# Side-chain requirements of a minibinder for a DUF1440 domain-containing protein

The starting design is a 68-residue minibinder whose three helices lie against a largely helical, hydrophobic surface of its target, a DUF1440 domain-containing protein from a Gemmatimonadaceae bacterium. All structures here are computed, and every effect on binding is a prediction, not a measurement.

Target sequence: MENRVDNELLGARDEPYSSQSQRLYLAGAGAGLVAGTVMAMTMMTFAISRHQSIWTMPNLIAAMWFGPVVATGRPGFPTLAGFLTHEVTSILMGMIALAWVAGLTGRRLLLASLAYAVASYPLVFSTVISWANPTMYQRAPMMDLTWGHMIYGMVFAAVYALILGRREKTTD

Starting binder sequence: FFFFFFLDDDDDDDDDEELISKIDDAMDDYPDELDDAGPGASPKERAKILAKNVFKLLSILLDALLNS

Computed backbone of the complex, before any changes:
């Protein structure tokens, strides 16, 4: 009797505030990371279909840090910096997406994630990229990037749902 | 995979086909100048054209969201 009551009290005390916050951040961050990676692979596919280097987009991103001279088709240290910049941005955008998609499931989650990704792209492009990366602002493949952001939204929705589903199973 | 994953909540195949068709039409309306920085378009003009075409796409997505 006493041991059962103690176990129930200990179980109730094992639901700390930090676990709820960590669940939310991990779902958005993890979904954003995976979605960003799949988007990067999609952009590489688009580059191949246009007979361009698969390193073109990360190098274009890297021009933010190193100037237009690095916006080439050749891999190097700037290529790594561009990819890491992209992945960090994807994590941050995934965490911000939670303000719009938390609590949604199924079709509504997919459509909200697509709308978020599609809306955020021209907003960031016009405000941040126009100031921080004029090379990308001038040269970006905008239709390809629109497709890439739709891919981001789709993958984000799927991974977000999977992370929350797996965490619910673990909590049981 | 993604298509199957989201169809579990609904069986509106005709509505999904219509939505996909609207998205495809909106993407077909993108000017060729956007992808290769076509001659004669400044970066600001390209950004305005992008915003106009994305707004069309966004309107399609938000309408579908509000009706789901």
């Amino acid at each position: 009797m006493e041991n059962r009551v103690d176990n129930e009290l200990l179980g109730a005390r094992d639901e700390p505030y930090s676990s709820q916050s960590q669940r939310l951040y991990l779902a958005g961050a993890g979904a954003g990371l995976v979605a960003g990676t799949v988007m990067a692979m999609t952009m590489m596919t688009f580059a191949i279909s246009r007979h361009q280097s698969i390193w073109t987009m990360p190098n274009l991103i890297a021009a933010m840090w190193f100037g237009p001279v690095v916006a080439t088709g050749r891999p190097g240290f700037p290529t790594l910096a561009g990819f890491l910049t992209h992945e960090v941005t994807s994590i941050l955008m995934g965490m911000i997406a939670l303000a719009w998609v938390a609590g949604l499931t199924g079709r509504r989650l997919l459509l909200a994630s697509l709308a978020y990704a599609v809306a955020s792209y021209p907003l960031v492009f016009s405000t941040v990229i126009s100031w921080a990366n004029p090379t990308m602002y001038q040269r970006a493949p905008m239709m390809d990037l629109t497709w890439g952001h739709m891919i981001y939204g789709m993958v984000f929705a799927a991974v977000y749902a999977l992370i929350l589903g797996r965490r619910e199973k673990t909590t049981d | 995979f993604f298509f199957f994953f989201f169809l579990d909540d609904d069986d509106d195949d005709d509505d999904d086909e219509e939505l996909i068709s609207k998205i495809d039409d909106a993407m077909d309306d993108y000017p060729d100048e956007l992808d290769d920085a076509g001659p004669g378009a400044s970066p600001k003009e390209r950004a305005k054209i992008l915003a106009k075409n994305v707004f069309k796409l966004l309107s399609i997505l938000l309408d579908a969201l509000l009706n789901s």

Residues numbered up to 68 in this account are the binder's, and those above 100 are the target's. Binder helix 3 runs along the site, laying L50, V54, L57, L58, L61, A64 and L65 against a nonpolar strip that extends from L111 to P122. At one end, P43 and A47 meet Y137, and R46 hydrogen-bonds to the backbone of Q138 and A140. Helix 2 brings M27 and Y30 to the surface around T146 and pairs D16 with R107. Helix 1 rests F2 on V155, and F6 on L110 and A157.

Each mutant is made from, and compared with, the best design so far, called the reference.

## 1. D8N/L65Y

With D8N/L65Y, predicted affinity is essentially unchanged, and the starting design remains the reference. Y65 keeps the leucine's contacts with R108, L111 and A112, and its added hydrogen bond to R108 brings no evident benefit. Neither residue at position 8 engages the target consistently.

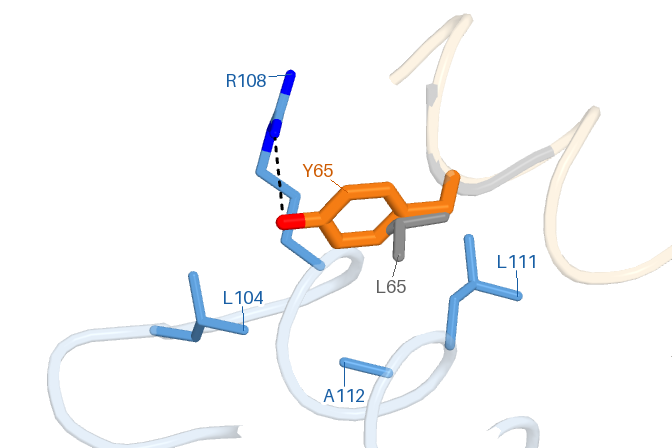
L65Y beside target L104, R108, L111 and A112, with the old side chain in gray, the new in orange and target residues in blue. The close-ups each come from a single predicted structure, whose polar contacts are dashed; some don't hold up in repeat predictions, and the text doesn't count them.

## 2. D16N/K44E/V54T/L61F

D16N/K44E/V54T/L61F is predicted to boost binding and becomes the reference. F61 retains contact with L114, A115 and V118 and also reaches M150, whose flexible, sulfur-containing side chain suits an aromatic neighbour. N16 replaces the salt bridge to R107 with a hydrogen bond, T54 keeps P122 but leaves V118, and position 44 still only grazes Y137. Helix 3 gains packing through L50, L58 and L62, which may explain the improvement, although no single edit can be credited.

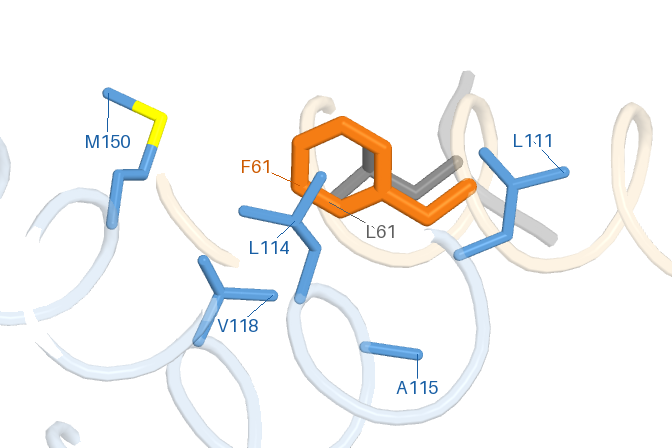
L61F among target L111, L114, A115, V118 and M150.

## 3. F6N/L58I

Predicted affinity falls with F6N/L58I, so neither edit is kept. F6 covers G106, L110, A157 and A158, whereas the small, polar N6 finds no lasting partner. I58 holds A119 but gives up A115 and V118, and F3 leaves M154. Reduced hydrophobic burial is the likely cost.

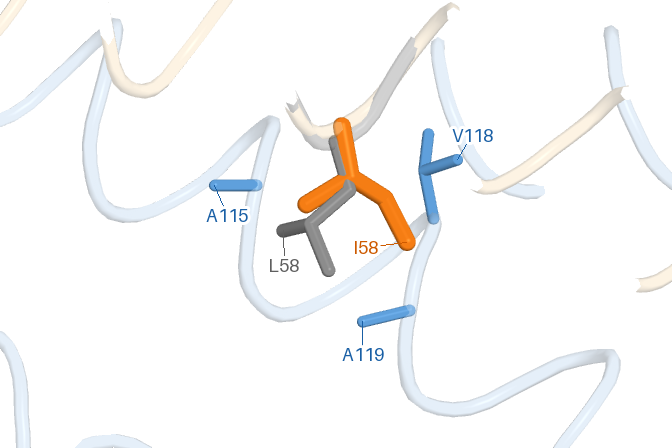
L58I beside target A115, V118 and A119.

## 4. F3V/L65R

The modelled interface deteriorates sharply with F3V/L65R, and the mutant is discarded. It has no reliable placement on the target, so any explanation rests on the reference's contacts. Valine may be too short to reach M154 as F3 does, while arginine would bring a positive charge to the leucine's site beside R108.

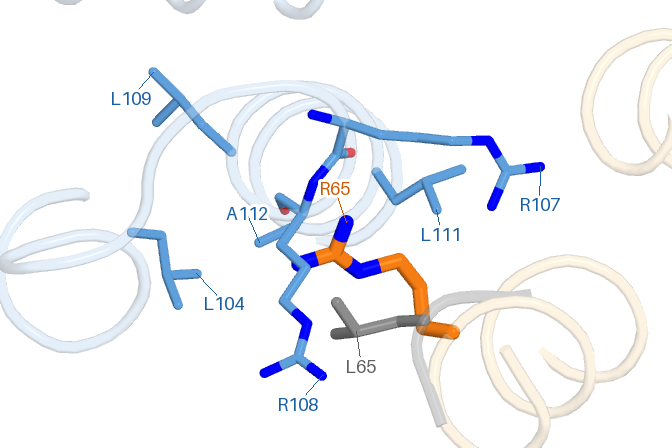
L65R laid onto the reference pose, near target R107, R108, L111 and A112.

## 5. Y30V/P43L

Y30V/P43L is predicted to diminish binding greatly and is not retained. Its binding mode is uncertain. In the reference, Y30 lies against M143 and hydrogen-bonds to T146, a bond that a valine side chain cannot form. Replacing the rigid P43 may also disturb the fit against Y137 and Q138.

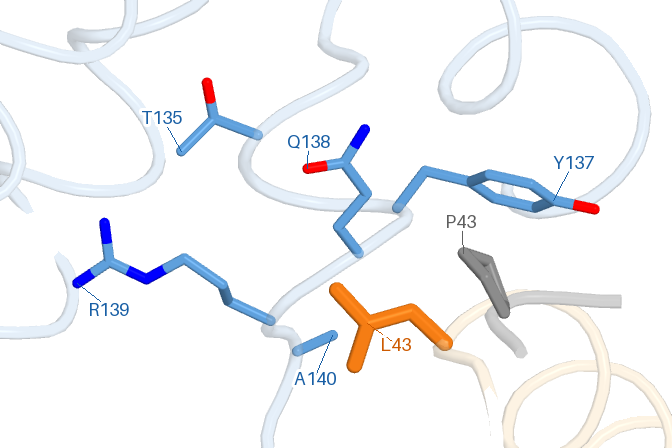
P43L superimposed on the reference pose, near target Y137, Q138 and R139.

## 6. F3A/L19I/L58P/L62Y

For F3A/L19I/L58P/L62Y, predicted affinity falls steeply, and the reference stands. A3 loses M154, Y62 only brushes A115, and position 19 remains marginal. P58 still meets V118 and A119, but proline lacks the backbone amide hydrogen that a helix relies on and may distort helix 3. Further away, Y30 loses its hold on T146.

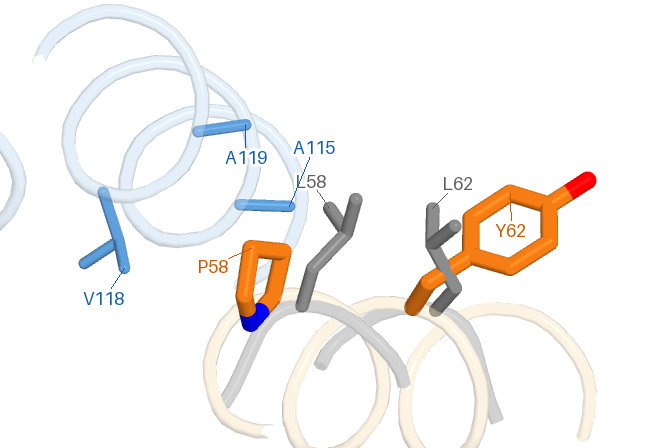
L58P and L62Y with target A115, V118 and A119.

## 7. E44D/R46Q/A47D/F61L

E44D/R46Q/A47D/F61L brings a large fall in predicted affinity and is set aside. No dependable pose emerges. Glutamine may fail to reproduce the bonds from R46 to the target backbone, and D47 would press a charge against the ring of Y137. Position 44 has little contact to lose, and L61 remains hydrophobic, but the four effects cannot be separated.

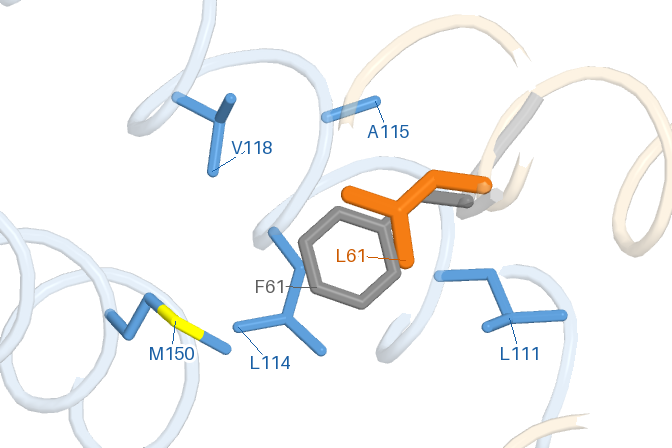
F61L among target L111, L114, A115, V118 and M150.

## 8. P43A/E44L/L57V/L65F

With P43A/E44L/L57V/L65F, the modelled interface deteriorates severely, and the edits are dropped. Besides the peripheral E44, they alter P43 against Y137 and Q138, L57 against V118 and M150, and L65 against L111 and its neighbours. Every new side chain is nonpolar, which suggests that shape matters too, though the pose is too uncertain to locate a misfit.

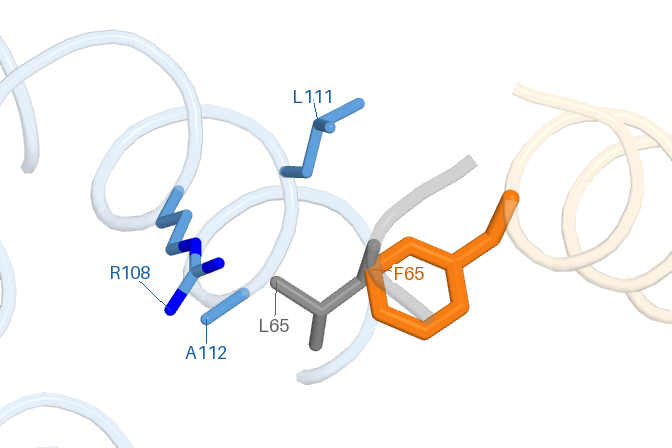
L65F laid onto the reference pose, beside target R108, L111 and A112.

## 9. F2M/F5I/R46Y/L58I

F2M/F5I/R46Y/L58I is predicted to diminish binding markedly, leaving the reference in place. The mutant cannot be positioned reliably. It removes the rings that rest on V155 and A158 and again puts a β-branched residue at position 58. Tyrosine is also probably a poor substitute for R46, whose guanidinium group can donate hydrogen bonds to neighbouring backbone carbonyls.

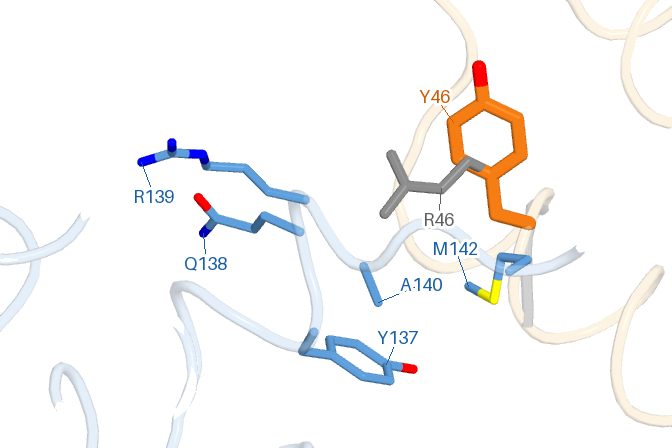
R46Y overlaid on the reference pose, with target Y137, Q138, A140 and M142.

## 10. D15E/N16D/L57M/S68W

Predicted affinity falls far with D15E/N16D/L57M/S68W, which is rejected. D15 only skims R107, and N16D restores the starting residue beside it. M57 could fit differently against V118 and M150, and the bulky W68 could disturb the backbone hydrogen bond to R108. Without a trustworthy pose, the contacts leave the loss unexplained.

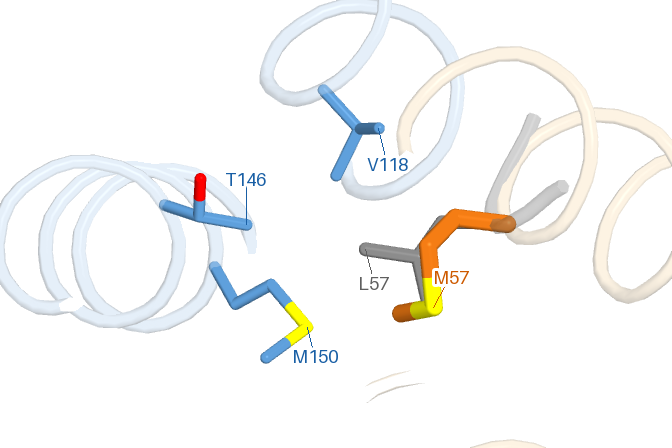
L57M near target V118, T146 and M150.

## 11. L19M/R46L

L19M/R46L makes the modelled interface deteriorate greatly and is not adopted. The binder has no well-defined placement. Because L19 hardly meets R107 or L111, suspicion falls on position 46, where leucine might still touch M142 but has no side-chain donor for the backbone of Y137 and Q138.

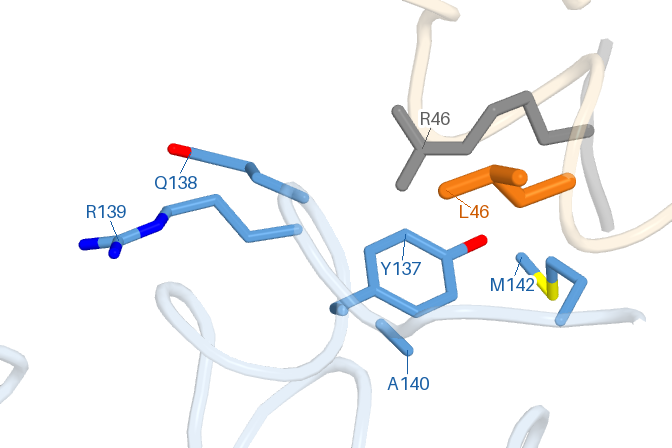
R46L laid onto the reference pose, with target Y137, Q138, A140 and M142.

## 12. Y30E/P31V

A steep fall in predicted affinity follows Y30E/P31V, and the reference is kept. Both positions still touch M143, but E30 loses the tyrosine's packing and hydrogen bond with T146. Contacts from helix 3 to F125, Y137 and M150 also disappear. A carboxylate probably suits this methionine-rich surface poorly, although losing the proline may contribute.

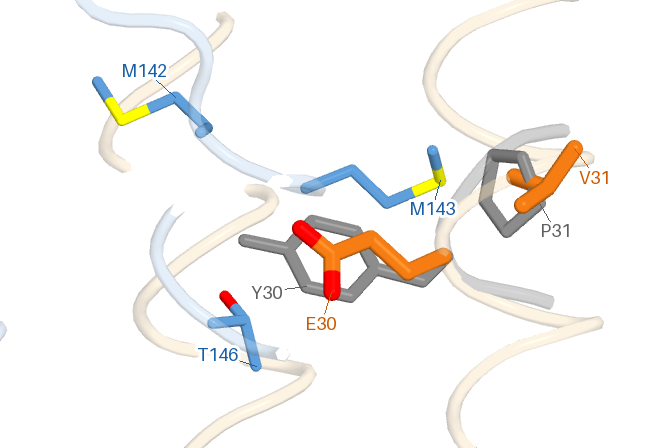
Y30E and P31V beside target M142, M143 and T146.

## 13. F6A/A64V

F6A/A64V is predicted to diminish binding strongly and goes no further. Its pose is unresolved, but alanine is unlikely to span the patch from L110 to A158 that F6 covers. Valine, being bulkier and less favourable in a helix than A64, may also fit poorly against L111.

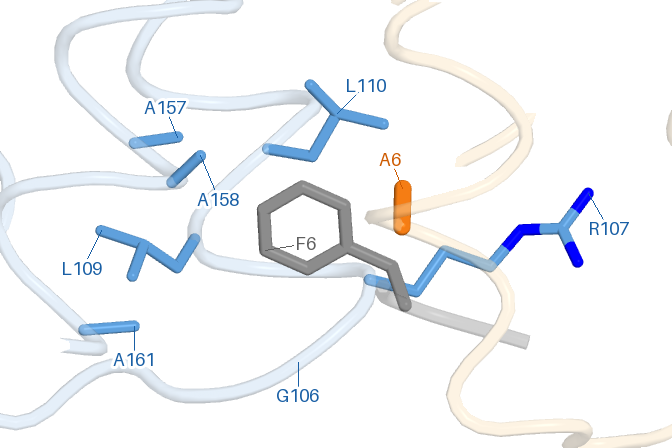
F6A with target G106, L110, A157 and A158.

## 14. F6Y/M27R/L58A/A64V

Under F6Y/M27R/L58A/A64V, the modelled interface deteriorates substantially, so the reference is unchanged. Y6 has no persistent contact despite keeping a ring. R27 retains W147 but loses M143, T146 and M150, consistent with a charge avoiding burial. A58 touches only A119, V64 stays on L111, and F61 leaves V118 and M150. New packing by A47 and F55 apparently does not compensate.

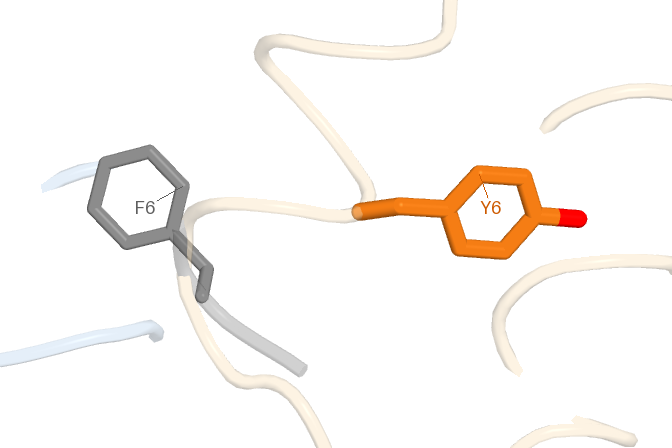
F6Y with the old binder laid onto the new pose, and no target residue near enough to draw.

## 15. F3Y/D15E/F61N/L65F

With F3Y/D15E/F61N/L65F, predicted affinity falls sharply, and none of the edits is carried forward. No convincing pose is found. A plausible cause is the polar N61, which would face L114, A115, V118 and M150 without a good hydrogen-bonding partner. The larger side chains at positions 3 and 65 may add to the cost.

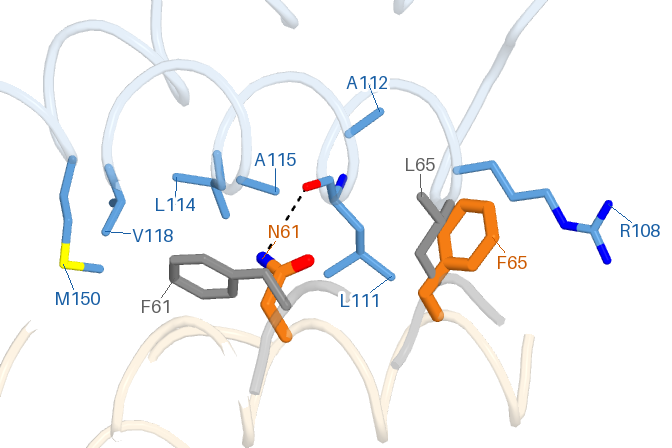
F61N and L65F along target R108, L111, L114, A115, V118 and M150.

## 16. L50F/F61D

L50F/F61D is predicted to diminish binding severely and is discarded. Its placement is doubtful, but the reference suggests two difficulties. D61 would bury a charge in the nonpolar site of F61, and F50 may crowd the space that leucine occupies against Y121, P122 and F125.

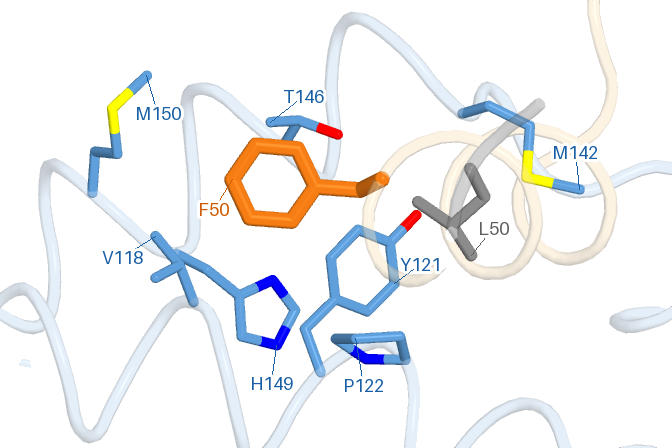
L50F superimposed on the reference pose, among target Y121, P122, M142 and T146.

## 17. L50A/L58A

Predicted affinity rises with L50A/L58A, which becomes the reference. A50 meets M142 in place of Y121, P122 and F125, while A58 keeps V118 and A119 but releases A115. Elsewhere, A47 gains F125, E44 settles against Y137, and Y30 hydrogen-bonds to the backbone of M142, although M27 leaves T146 and L62 leaves A115.

The smaller side chains may let helix 3 sit closer to the target. Neither edit is isolated, and the presence of L58A in mutant 14 shows how much an outcome depends on the accompanying edits.

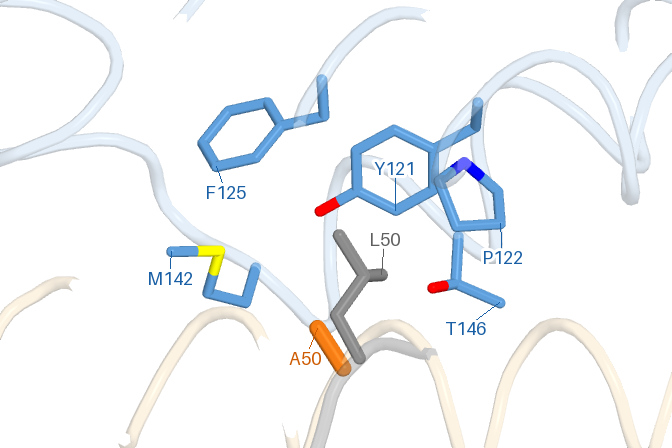
L50A among target Y121, P122, F125, M142 and T146.

## 18. F1L/L65Y

F1L/L65Y leaves predicted affinity about level and is not retained. L1 reaches M150 and M154, where F1 has no stable contact. Y65 adds L104 and hydrogen-bonds to R108, but S68 loses its bond to that arginine. As in mutant 1, new contacts near the binder's end yield no clear gain.

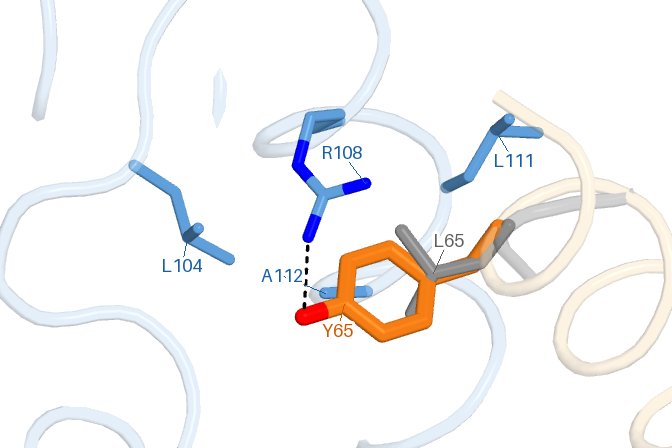
L65Y beside target L104, R108, L111 and A112.

## 19. D9Y/F61L

The modelled interface holds roughly steady with D9Y/F61L, and the reference stays. Position 9 remains without a regular partner, and L61 meets the same residues as F61, including M150, while S68 loses a bond to R108. A ring therefore seems unnecessary at position 61 in this setting, which suggests that the loss in mutant 7 owes more to its other edits.

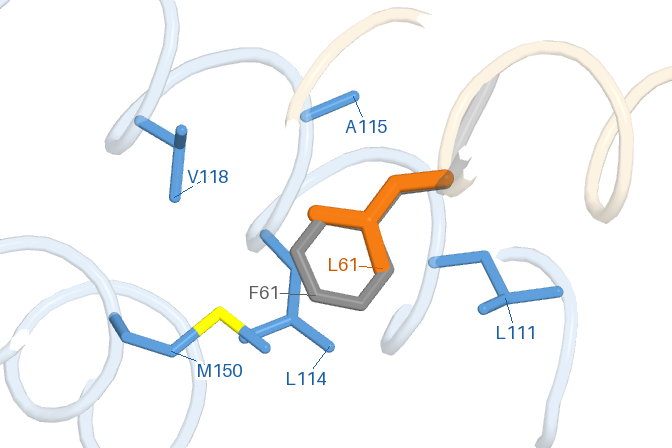
F61L against target L111, L114, A115, V118 and M150.

## The resulting design

The best design overall is mutant 17, whose predicted affinity is far above that of the starting design and whose interface is modelled with confidence. It carries D16N/K44E/L50A/V54T/L58A/L61F.

Final binder sequence: FFFFFFLDDDDDDDDNEELISKIDDAMDDYPDELDDAGPGASPEERAKIAAKNTFKLASIFLDALLNS

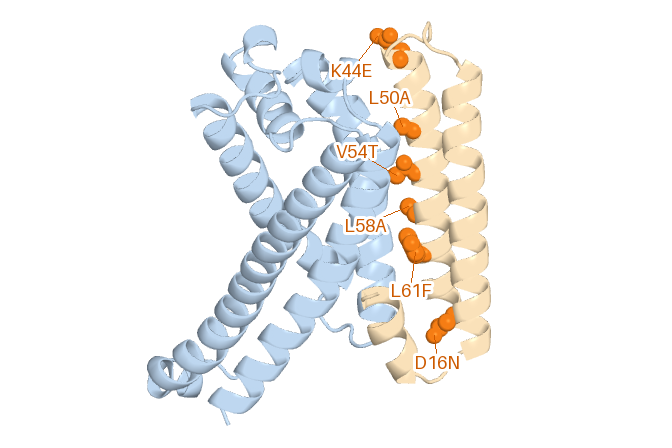
The whole final complex, with the target in pale blue, the binder in pale orange and side chains that differ from the start as orange spheres.

## What the target wants from a binder

The predictions favour a closely fitted hydrophobic face on helix 3, though every preference is inferred from combined edits. Small residues work well at A47, A50, T54 and A58, facing the surface formed by target V118, A119, P122, F125 and M142, with T54 also hydrogen-bonding to T146. Larger nonpolar residues at 55, 57 and 61 complete the face. Position 61 accepts phenylalanine or leucine, and position 65 leucine or tyrosine.

Around this face, the favoured designs keep arginine at 46 to bond with the target backbone near Q138, proline at 43 against Y137, tyrosine at 30 to bond with T146, and methionine at 27 against W147. Phenylalanines at 2, 3 and 6 cover the patch around L110 and M154 to A158.

The predictions argue against polar or charged replacements at 6, 27, 47 and 61, arginine at 65, proline at 58, and the loss of Y30 or R46. Across this site, they appear to favour close fit over added bulk.